# Side-chain replacements in a nanobody against a gamma-glutamylcyclotransferase

The starting design was a nanobody (VHH) lying across a patch of helix, loop and strand on the glutathione-specific gamma-glutamylcyclotransferase of Mamiellales. All structures and outcomes described here were computed, and none has been tested experimentally.

Target sequence: MDDTSTSTTTRTPRDHEAGMMPRAPLSTSDDEALWVFGYGSIVWRVGFEYEEATAPVCARGFRRRFYQGSTDHRGTTEFPGRTATLERCDDGEVCWGAAYKVSAANRAEVLEYLEVREKQYDERIEMDLYDVDDASASPVISNAVTYIATPAEINLNWLGNADDLAEQIAKARGPSGENSEYLYNLCAALRGMDIEDDDLYALEARVRMLRGD

Starting nanobody: QVQLVESGGGLVQPGGSLRLSCAASGFDLRSQTMNWVRQPPGKGLEWVSGIGGAINFTTYADSVEGRFTIIRDNDKKMVYLQMTSLKTEDTAVYYCAKDKYGNFGGDYEESSFDSEGQGTQVTVSS

In silico complex, binder last:
């Protein structure tokens, strides 16, 4: 009985509800402050109370990809947008962003908020953050929390790479506005931190050309 | 305790320029998102511009983009709004505000500000 040897599963994008994704316990205790790493919209639209911010910082062993479908913010189930995730990699690449320190008193409220906001992202992970792209450097922040999307079967909104990725970003929109706005704001935030990201800025240029922006 | 003191308002003609100042104390200005909001005569507050904590990312309302510039000086503990090409529609009381959630633009809500100053009047009239 060979029923799975040749098929590639095509996912149908849909809204996930908060609480559908399993979350591993965090390493930090409920009484500790919590660092949150932003690499997508959190970089420029934080949305939660924090007492300290540090930028630029980077996550080692990750690269930013627009592989996650967005059906609740930057697109619809009929025409999903694309939002950022982190793809794990072995080649020493880093992903730059910003980190926000949440007080111990606000920790529970902020985690609850993030579970709602990031309900379509299937993993909540912890990572070390660095202020320099140097394999020998020590981290400046440990156990920072972030949310990533993976091709796991539970993630029904994984789109992966596509030849028409820029065209999709140029056209999609949802309750949070146009998908292109997400990309443009992320690029502007990274430029404000003096981050060079040639691939991302090339994507931005292509989307702007397609839209006439 | 957080204190924000705006100054620099005045009467200018259309096409003129003005720089508003906001003296900030009682918090780490470097890390916090700061905004300018304004209240035109007889209207509610409307968001004008924001600058993000730590990242110096700036945003502007469509009505002022290209004409206004928000500036943060961490050493002097000041936030500025440099206004040029002023229009009569820019007449308002301008407030400097600290946003506790780090938000600016888009989903502006007055309740998200945990501090704002007394305001400074800008009048653009021929």
């Amino acid at each position: 009985m060979d029923d799975t040897s040749t098929s590639t599963t095509t996912r149908t994008p849909r809204d996930h509800e908060a609480g559908m994704m399993p979350r591993a316990p965090l390493s930090t205790s409920d009484d500790e402050a919590l660092w949150v790493f932003g690499y997508g919209s959190i970089v420029w639209r934080v949305g939660f109370e924090y007492e300290e911010a540090t930028a630029p910082v980077c996550a080692r062993g990750f690269r930013r990809r627009f592989y996650q479908g967005s059906t609740d913010h930057r697109g619809t189930t009929e025409f999903p947008g694309r939002t950022a995730t982190l793809e794990r990699c072995d080649d020493g690449e880093v992903c730059w962003g910003a980190a926000y320190k949440v007080s111990a008193a606000n920790r529970a409220e902020v985690l609850e908020y993030l579970e709602v906001r990031e309900k379509q992202y299937d993993e909540r992970i912890e990572m070390d953050l660095y202020d320099v792209d140097d394999a020998s450097a020590s981290p400046v922040i440990s156990n920072a929390v972030t949310y990533i999307a993976t091709p796991a079967e539970i993630n029904l909104n994984w789109l992966g790479n596509a030849d028409d990725l820029a065209e999709q970003i140029a056209k999609a929109r949802g309750p949070s506005g146009e998908n292109s706005e997400y990309l443009y704001n992320l690029c502007a935030a990274l430029r404000g931190m003096d981050i060079e990201d040639d691939d991302l800025y090339a994507l931005e240029a292509r989307v702007r050309m397609l839209r006439g922006d | 305790q957080v204190q924000l003191v705006e100054s620099g308002g005045g009467l200018v003609q259309p096409g003129g320029s003005l720089r508003l100042s906001c003296a900030a104390s009682g918090f780490d200005l470097r890390s916090q998102t700061m905004n300018w909001v304004r209240q035109p005569p007889g209207k509610g507050l409307e968001w004008v511009s924001g600058i993000g904590g730590a990242i110096n990312f700036t945003t502007y309302a469509d009505s002022v983009e290209g004409r206004f510039t928000i500036i943060r000086d961490n050493d002097k503990k000041m936030v500025y709004l440099q206004m040029t090409s002023l229009k009569t529609e820019d007449t308002a009381v301008y407030y400097c505000a600290k946003d506790k959630y780090g938000n600016f633009g888009g989903d502006y809500e007055e309740s998200s500000f945990d501090s704002e100053g007394q305001g400074t009047q800008v009048t653009v009239s021929s």

Residues are numbered sequentially along each chain, without an antibody numbering scheme. The binder's Ser31 and Ala54 lay along the target strand around Ala53, while its Tyr101 and Asn103 hydrogen-bonded to the backbone of target Gly47 in the adjoining loop. On the helices, binder Ile55 met target Val43 and Met193, and binder Phe57 covered target Trp44, Asn185, Ala188 and Ala189. Binder Asp107 formed a salt bridge with target Arg45.

Every replacement was made in the binder, and each candidate was compared with the reference, the best design up to that point.

## Ile57, Glu106 and Gln107

Isoleucine in place of Phe57, glutamate in place of Gly106 and glutamine in place of Asp107 were together predicted to stabilize the complex. Ile57 kept target Ala188 and Ala189 but gave up Trp44 and Asn185. Binder Ile55 now reached that tryptophan, and Glu106 hydrogen-bonded to the asparagine, despite lying against the like charge of target Glu181. Gln107 touched target Arg45 without a salt bridge, and binder Asn103 lost its hydrogen bond.

The new contacts may have outweighed the losses, though no single replacement could be credited. This candidate became the reference.

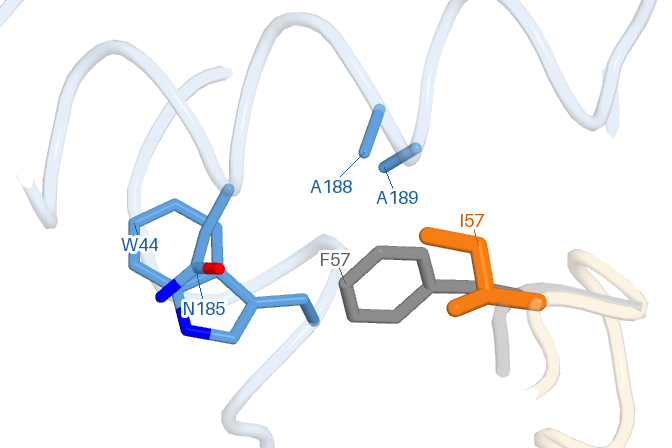
Isoleucine (orange) in place of Phe57 (gray), with target Trp44, Asn185, Ala188 and Ala189 in blue. Each close-up shows one of several predicted models, with close polar atoms joined by dashes; the text follows the consensus of the predictions, so the two can differ.

## Val55 and Asp107

Valine in place of Ile55 and aspartate in place of Gln107 were predicted to be tolerated, without clear benefit. The shorter valine kept target Met193 but lost Val43 and Trp44, while aspartate restored the salt bridge to target Arg45. These effects may have cancelled, and the reference was retained.

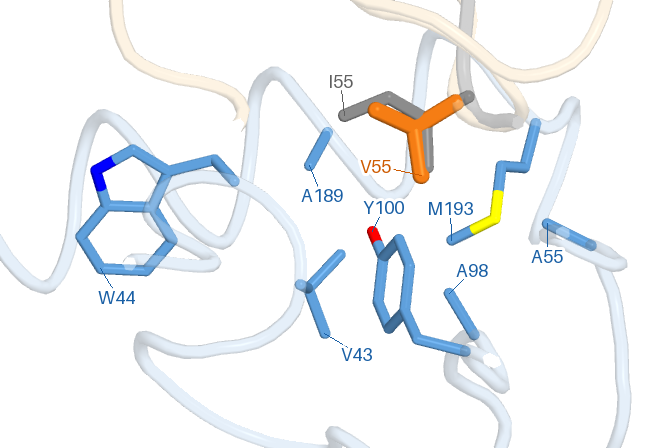
Valine in place of Ile55, near target Val43, Trp44 and Met193.

## Thr31, Leu101 and Arg106

With threonine in place of Ser31, leucine in place of Tyr101 and arginine in place of Glu106, the modelled interaction got much weaker. The candidate could not be placed reliably. In the reference, Ser31 fitted against target Glu52 and Ala53, and Tyr101 lay along target Gly47, Phe48 and Glu49, so an added methyl group or a lost ring could have disturbed the fit.

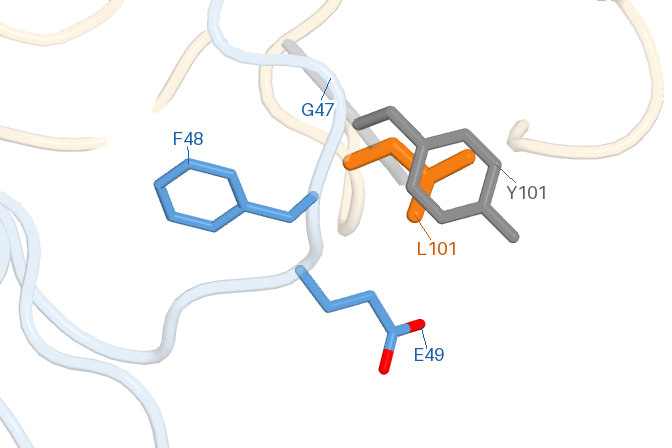
Leucine in place of Tyr101, beside target Gly47, Phe48 and Glu49.

## Asp31, Asp33 and Asp106

Aspartate in place of each of Ser31, Thr33 and Glu106 was predicted to destabilize the complex. Its geometry was uncertain, but two new negative charges near target Glu49, Glu51 and Glu52 were plausibly repelled. The shorter Asp106 might also have fallen short of target Asn185.

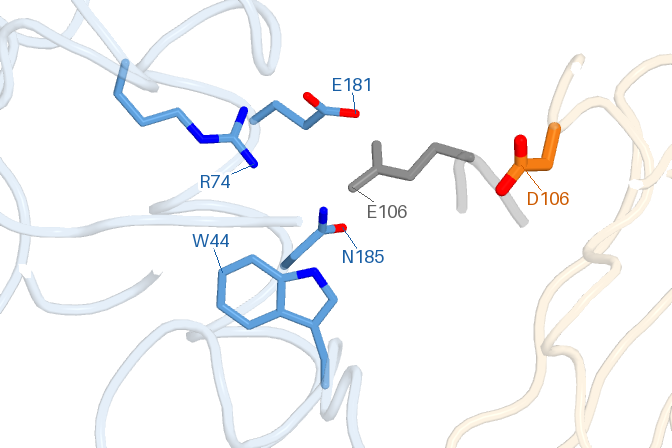
Aspartate in place of Glu106, overlaid on the reference pose near target Glu181 and Asn185.

## Arg31, Leu55 and Phe101

A candidate with arginine in place of Ser31, leucine in place of Ile55 and phenylalanine in place of Tyr101 was predicted to bind far more weakly. No dependable arrangement emerged. Leucine shifted a branch and phenylalanine removed a hydroxyl, but the largest chemical change was the long arginine where serine had sat against the target strand.

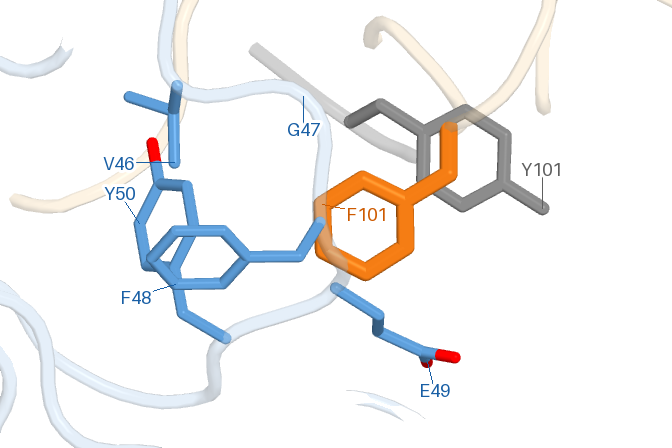
Phenylalanine in place of Tyr101, overlaid on the reference pose along target Val46 to Tyr50.

## Asn31 and Asp107

Asparagine in place of Ser31 and aspartate in place of Gln107 were predicted to be severely damaging. The binder's position was left unresolved. Because Asp107 had been tolerated alongside Val55, suspicion fell on Asn31, whose larger amide may have upset the hydrogen bonds to target Tyr50 and Ala53.

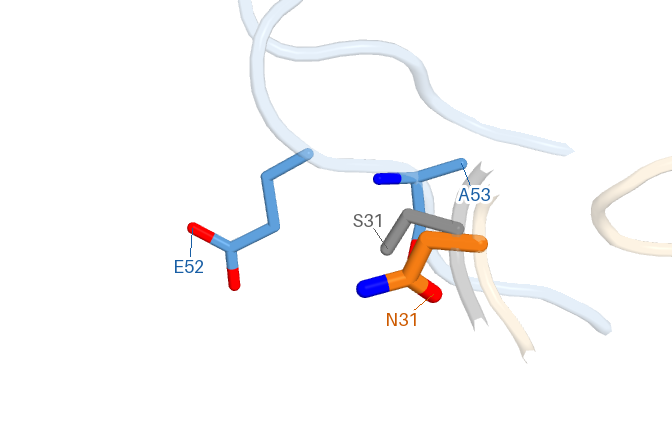
Asparagine in place of Ser31, beside target Glu52 and Ala53.

## Thr55 and Pro101

The modelled interaction weakened sharply with threonine in place of Ile55 and proline in place of Tyr101. Although the new contacts could not be trusted, chemistry suggested two causes. Threonine brought a hydroxyl to a hydrophobic patch, and proline, which lacks an amide hydrogen, could have disrupted backbone pairing with target Gly47.

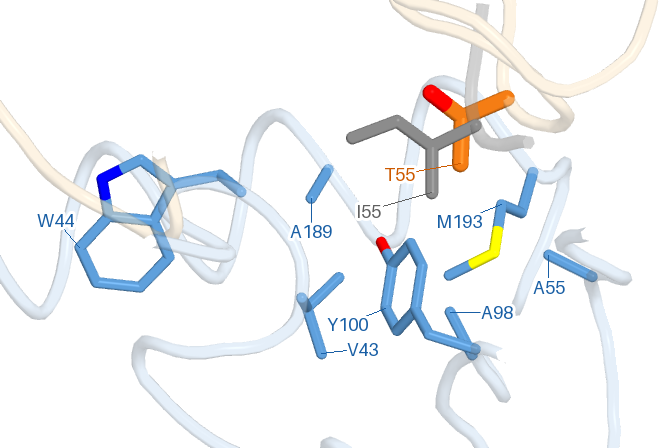
Threonine in place of Ile55, overlaid on the reference pose near target Val43, Trp44 and Met193.

## Met32, Ile54 and Ser101

Methionine in place of Gln32, isoleucine in place of Ala54 and serine in place of Tyr101 were predicted to destabilize the complex greatly. No clear binding mode remained. Methionine could not reproduce glutamine's hydrogen bond to the backbone of target Tyr50, isoleucine may have crowded the strand, and serine offered the loop little surface.

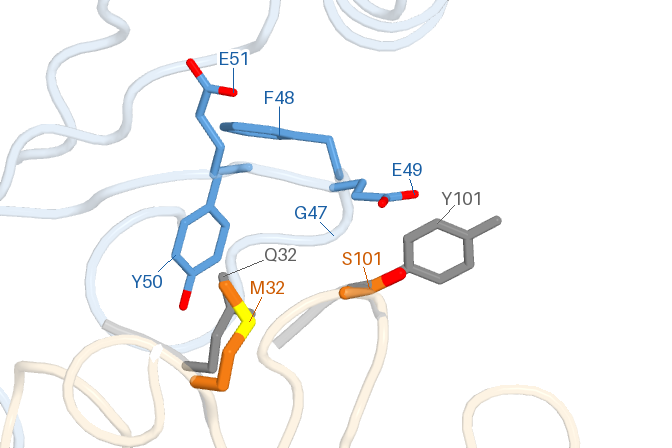
Serine in place of Tyr101 and methionine in place of Gln32, along target Gly47 to Glu51.

## Pro106 and Asp107

Much weaker binding was predicted for proline in place of Glu106 with aspartate in place of Gln107. The nanobody had no settled placement. Given the earlier tolerance of Asp107, proline was the likelier cause, since it would restrict the binder loop and remove the side chain that bonded to target Asn185.

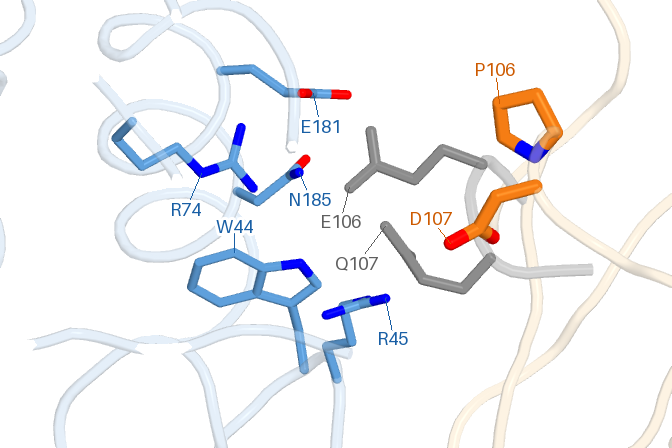
Proline in place of Glu106 and aspartate in place of Gln107, overlaid on the reference pose near target Arg45 and Asn185.

## Met33, Leu55 and Gly106

Methionine in place of Thr33, leucine in place of Ile55 and glycine in place of Glu106 were predicted to be very damaging. The structure was too uncertain to explain why. Thr33 had only grazed target Tyr50, and glycine had occupied position 106 in the starting design.

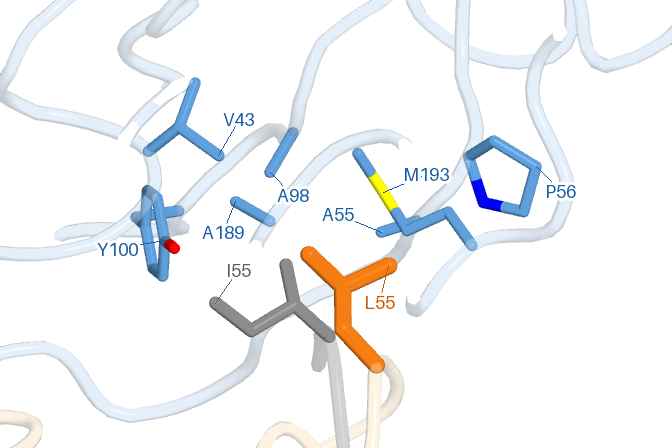
Leucine in place of Ile55, overlaid on the reference pose near target Val43, Ala189 and Met193.

## Val55 and Phe57

Valine in place of Ile55 and phenylalanine in place of Ile57 were predicted to be highly advantageous. The ring regained target Trp44 and Asn185, while Val55 nestled against target Val43, Ala189 and Met193. Binder Asn103 recovered its hydrogen bond to target Gly47, although binder Glu106 and Gln107 lost their steady contacts.

Valine had brought no gain in the candidate carrying Ile57 and Asp107, so the smaller side chain may work best beside an aromatic neighbour. This candidate became the reference, with Glu106 and Gln107 carried along.

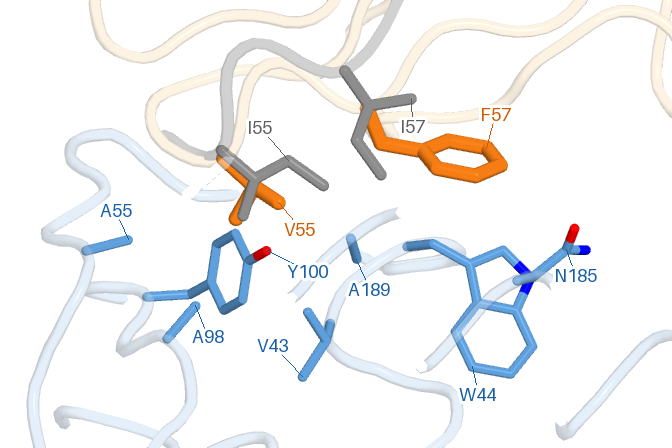
Valine in place of Ile55 and phenylalanine in place of Ile57, with target Val43, Trp44, Asn185 and Ala189.

## Asp31, Val33 and Tyr104

With aspartate in place of Ser31, valine in place of Thr33 and tyrosine in place of Phe104, the modelled interaction got weaker. Asp31 kept the hydrogen bonds but no longer packed against target Ala53. Binder Gln32 lost its bond to target Tyr50, and binder Ala54 left target Thr54. Val33 remained peripheral, and closer contact between Tyr104 and target Trp44 apparently did not offset the loosening along the strand.

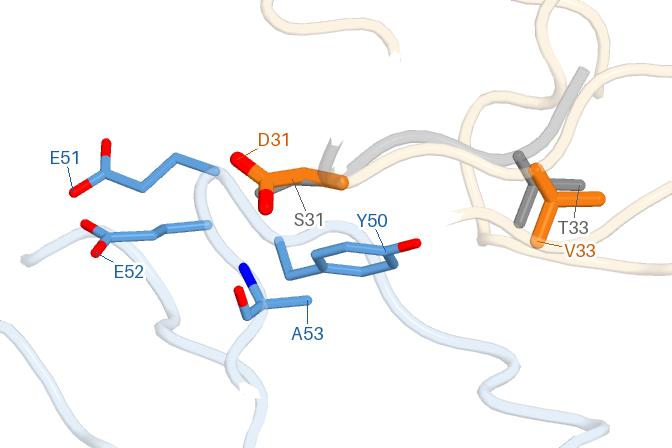
Aspartate in place of Ser31 and valine in place of Thr33, along target Tyr50 to Ala53.

## Asn31 and Val101

Asparagine in place of Ser31 and valine in place of Tyr101 were predicted to destabilize the complex severely. No credible orientation was found. The pair may have loosened the hold on both strand and loop, since asparagine needs more room than serine and valine covers less than a ring.

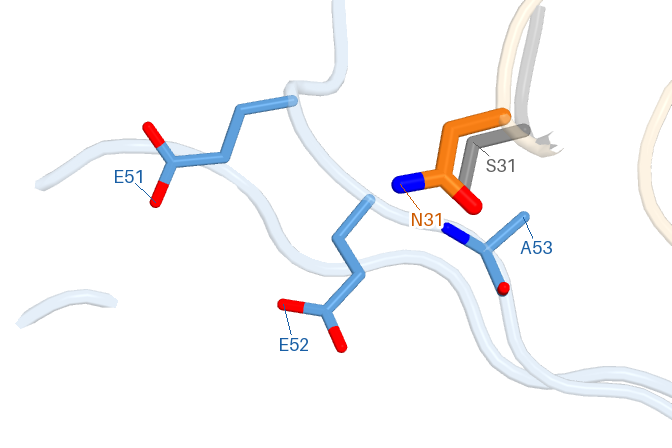
Asparagine in place of Ser31, overlaid on the reference pose beside target Glu51, Glu52 and Ala53.

## Lys53 and Ser54

The candidate with lysine in place of Gly53 and serine in place of Ala54 was predicted to bind much more weakly. Its placement was doubtful. Gly53 had made no lasting contact, but there may have been no room for lysine. Serine added polarity where alanine had rested on target Ala53, Thr54 and Ala55.

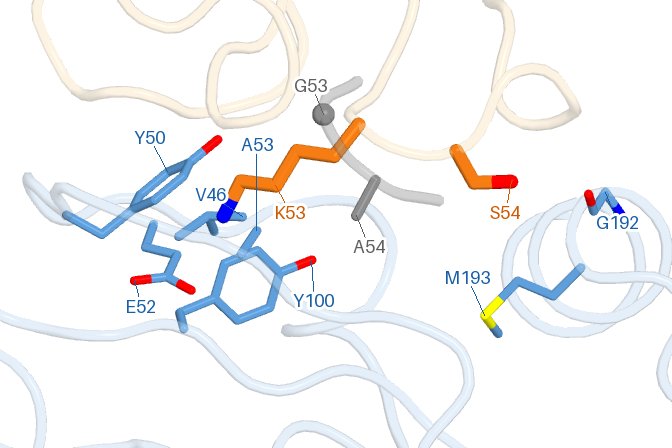
Serine in place of Ala54 and lysine in place of Gly53, overlaid on the reference pose near target Tyr50, Ala53 and Met193.

## Gly31 and Met106

Glycine in place of Ser31 and methionine in place of Glu106 made the modelled interaction far weaker. Gly31 kept the backbone bond to target Tyr50 but lost serine's packing and its bond to target Ala53. Binder Gln32 and Ala54 also lost contacts, while Met106 merely brushed target Arg45. A new backbone bond between binder Gly102 and target Val46 did not compensate, suggesting that serine's side chain helped seat its neighbours.

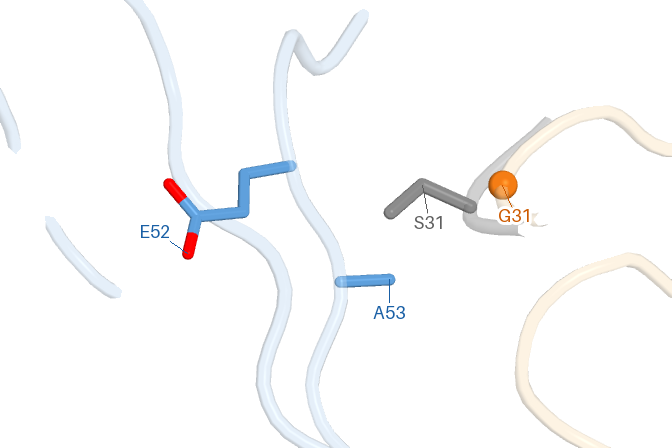
Glycine in place of Ser31, beside target Glu52 and Ala53.

## Val54, Arg100 and Ser103

Valine in place of Ala54, arginine in place of Lys100 and serine in place of Asn103 were predicted to be strongly damaging. Arg100 gained a salt bridge with target Glu49, but Ser103 lost the bond to target Gly47. Val54 kept alanine's partners, yet binder Ser31 lost its hold on target Glu52 and Ala53, perhaps displaced by the added bulk.

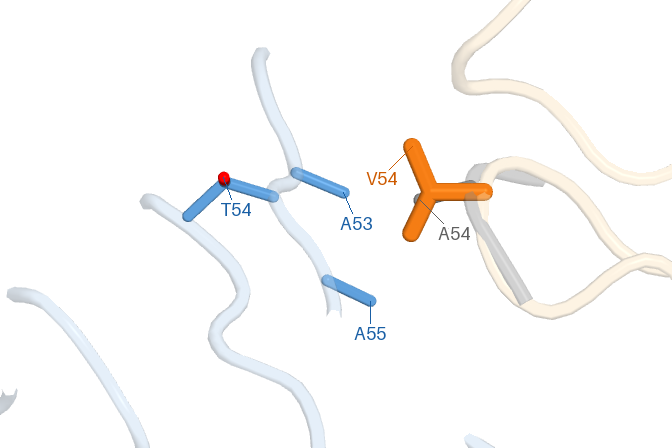
Valine in place of Ala54, against target Ala53, Thr54 and Ala55.

## Ser57, Leu102 and Tyr106

A large loss of complex stability was predicted for serine in place of Phe57, leucine in place of Gly102 and tyrosine in place of Glu106. Contacts could not be assigned confidently. Serine removed the ring that had covered the target helices, and leucine may have been too bulky where glycine had skimmed target Val46 and Tyr50.

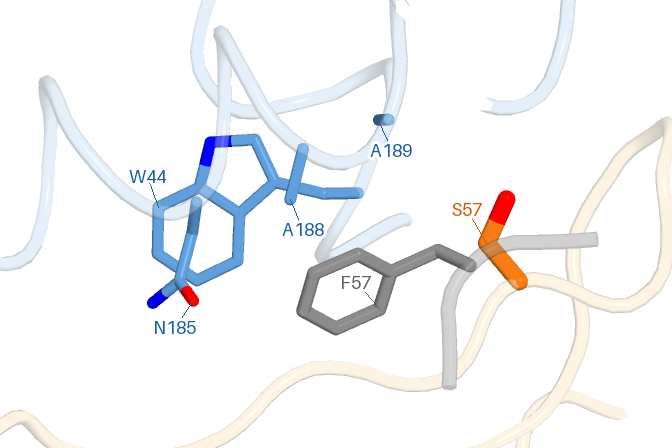
Serine in place of Phe57, with target Trp44, Asn185, Ala188 and Ala189.

## Leu57, His101 and Val103

With leucine in place of Phe57, histidine in place of Tyr101 and valine in place of Asn103, the nanobody was predicted to bind far more weakly. The complex was poorly defined. Leucine and histidine probably offered less packing surface, and valine's side chain could not hydrogen-bond to target Gly47.

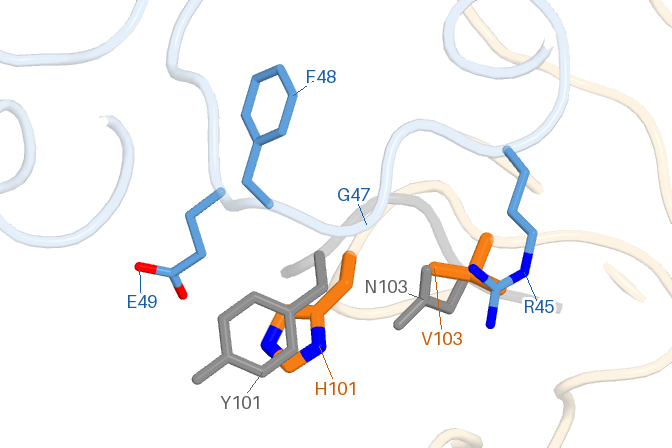
Histidine in place of Tyr101 and valine in place of Asn103, near target Arg45 and Gly47 to Glu49.

## The resulting design and the target's preferences

The best design carried valine in place of Ile55, glutamate in place of Gly106 and glutamine in place of Asp107, with Phe57 as at the start. It was predicted to bind far more tightly than the starting nanobody, with moderate confidence in the modelled interface.

Final nanobody: QVQLVESGGGLVQPGGSLRLSCAASGFDLRSQTMNWVRQPPGKGLEWVSGIGGAVNFTTYADSVEGRFTIIRDNDKKMVYLQMTSLKTEDTAVYYCAKDKYGNFGEQYEESSFDSEGQGTQVTVSS

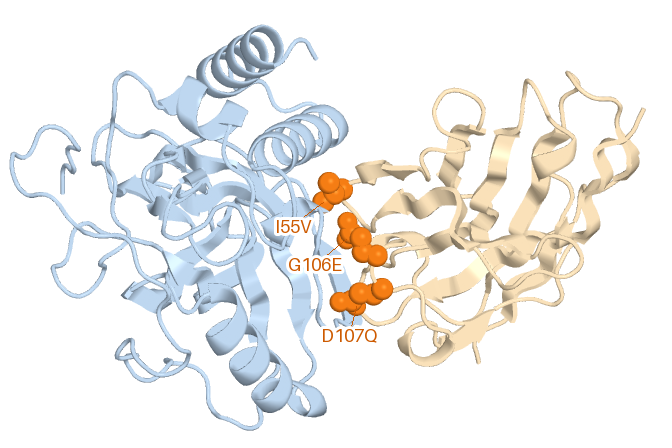
The final complex, with the target pale blue, the binder pale orange and the side chains that differ from the start as orange spheres.

On the target's helices, the predictions favored a compact hydrophobic residue beside an aromatic one: binder Val55 against target Val43, Ala189 and Met193, and binder Phe57 across target Trp44, Asn185, Ala188 and Ala189. Along the strand they favored small side chains, with binder Ser31 supplying a hydroxyl and binder Ala54 a methyl group.

At the target loop, the preferred design used binder Gln32 and Asn103 to hydrogen-bond to the backbone of target Tyr50 and Gly47, respectively. Binder Tyr101 combined backbone pairing with broad packing, and binder Lys100 rested on target Glu49. Binder Glu106 and Gln107 ended without steady contacts, so their contribution remained unexplained.

The predictions disfavored candidates that replaced Ser31 or Tyr101, enlarged the binder's Gly53, Ala54 or Gly102, made positions 55 or 57 polar, or introduced proline at 101 or 106. Since these replacements always came in combinations, each warning is an inference. Overall, the predictions favored close fit and hydrogen bonds to the target backbone, and no candidate that gained a salt bridge improved on its reference.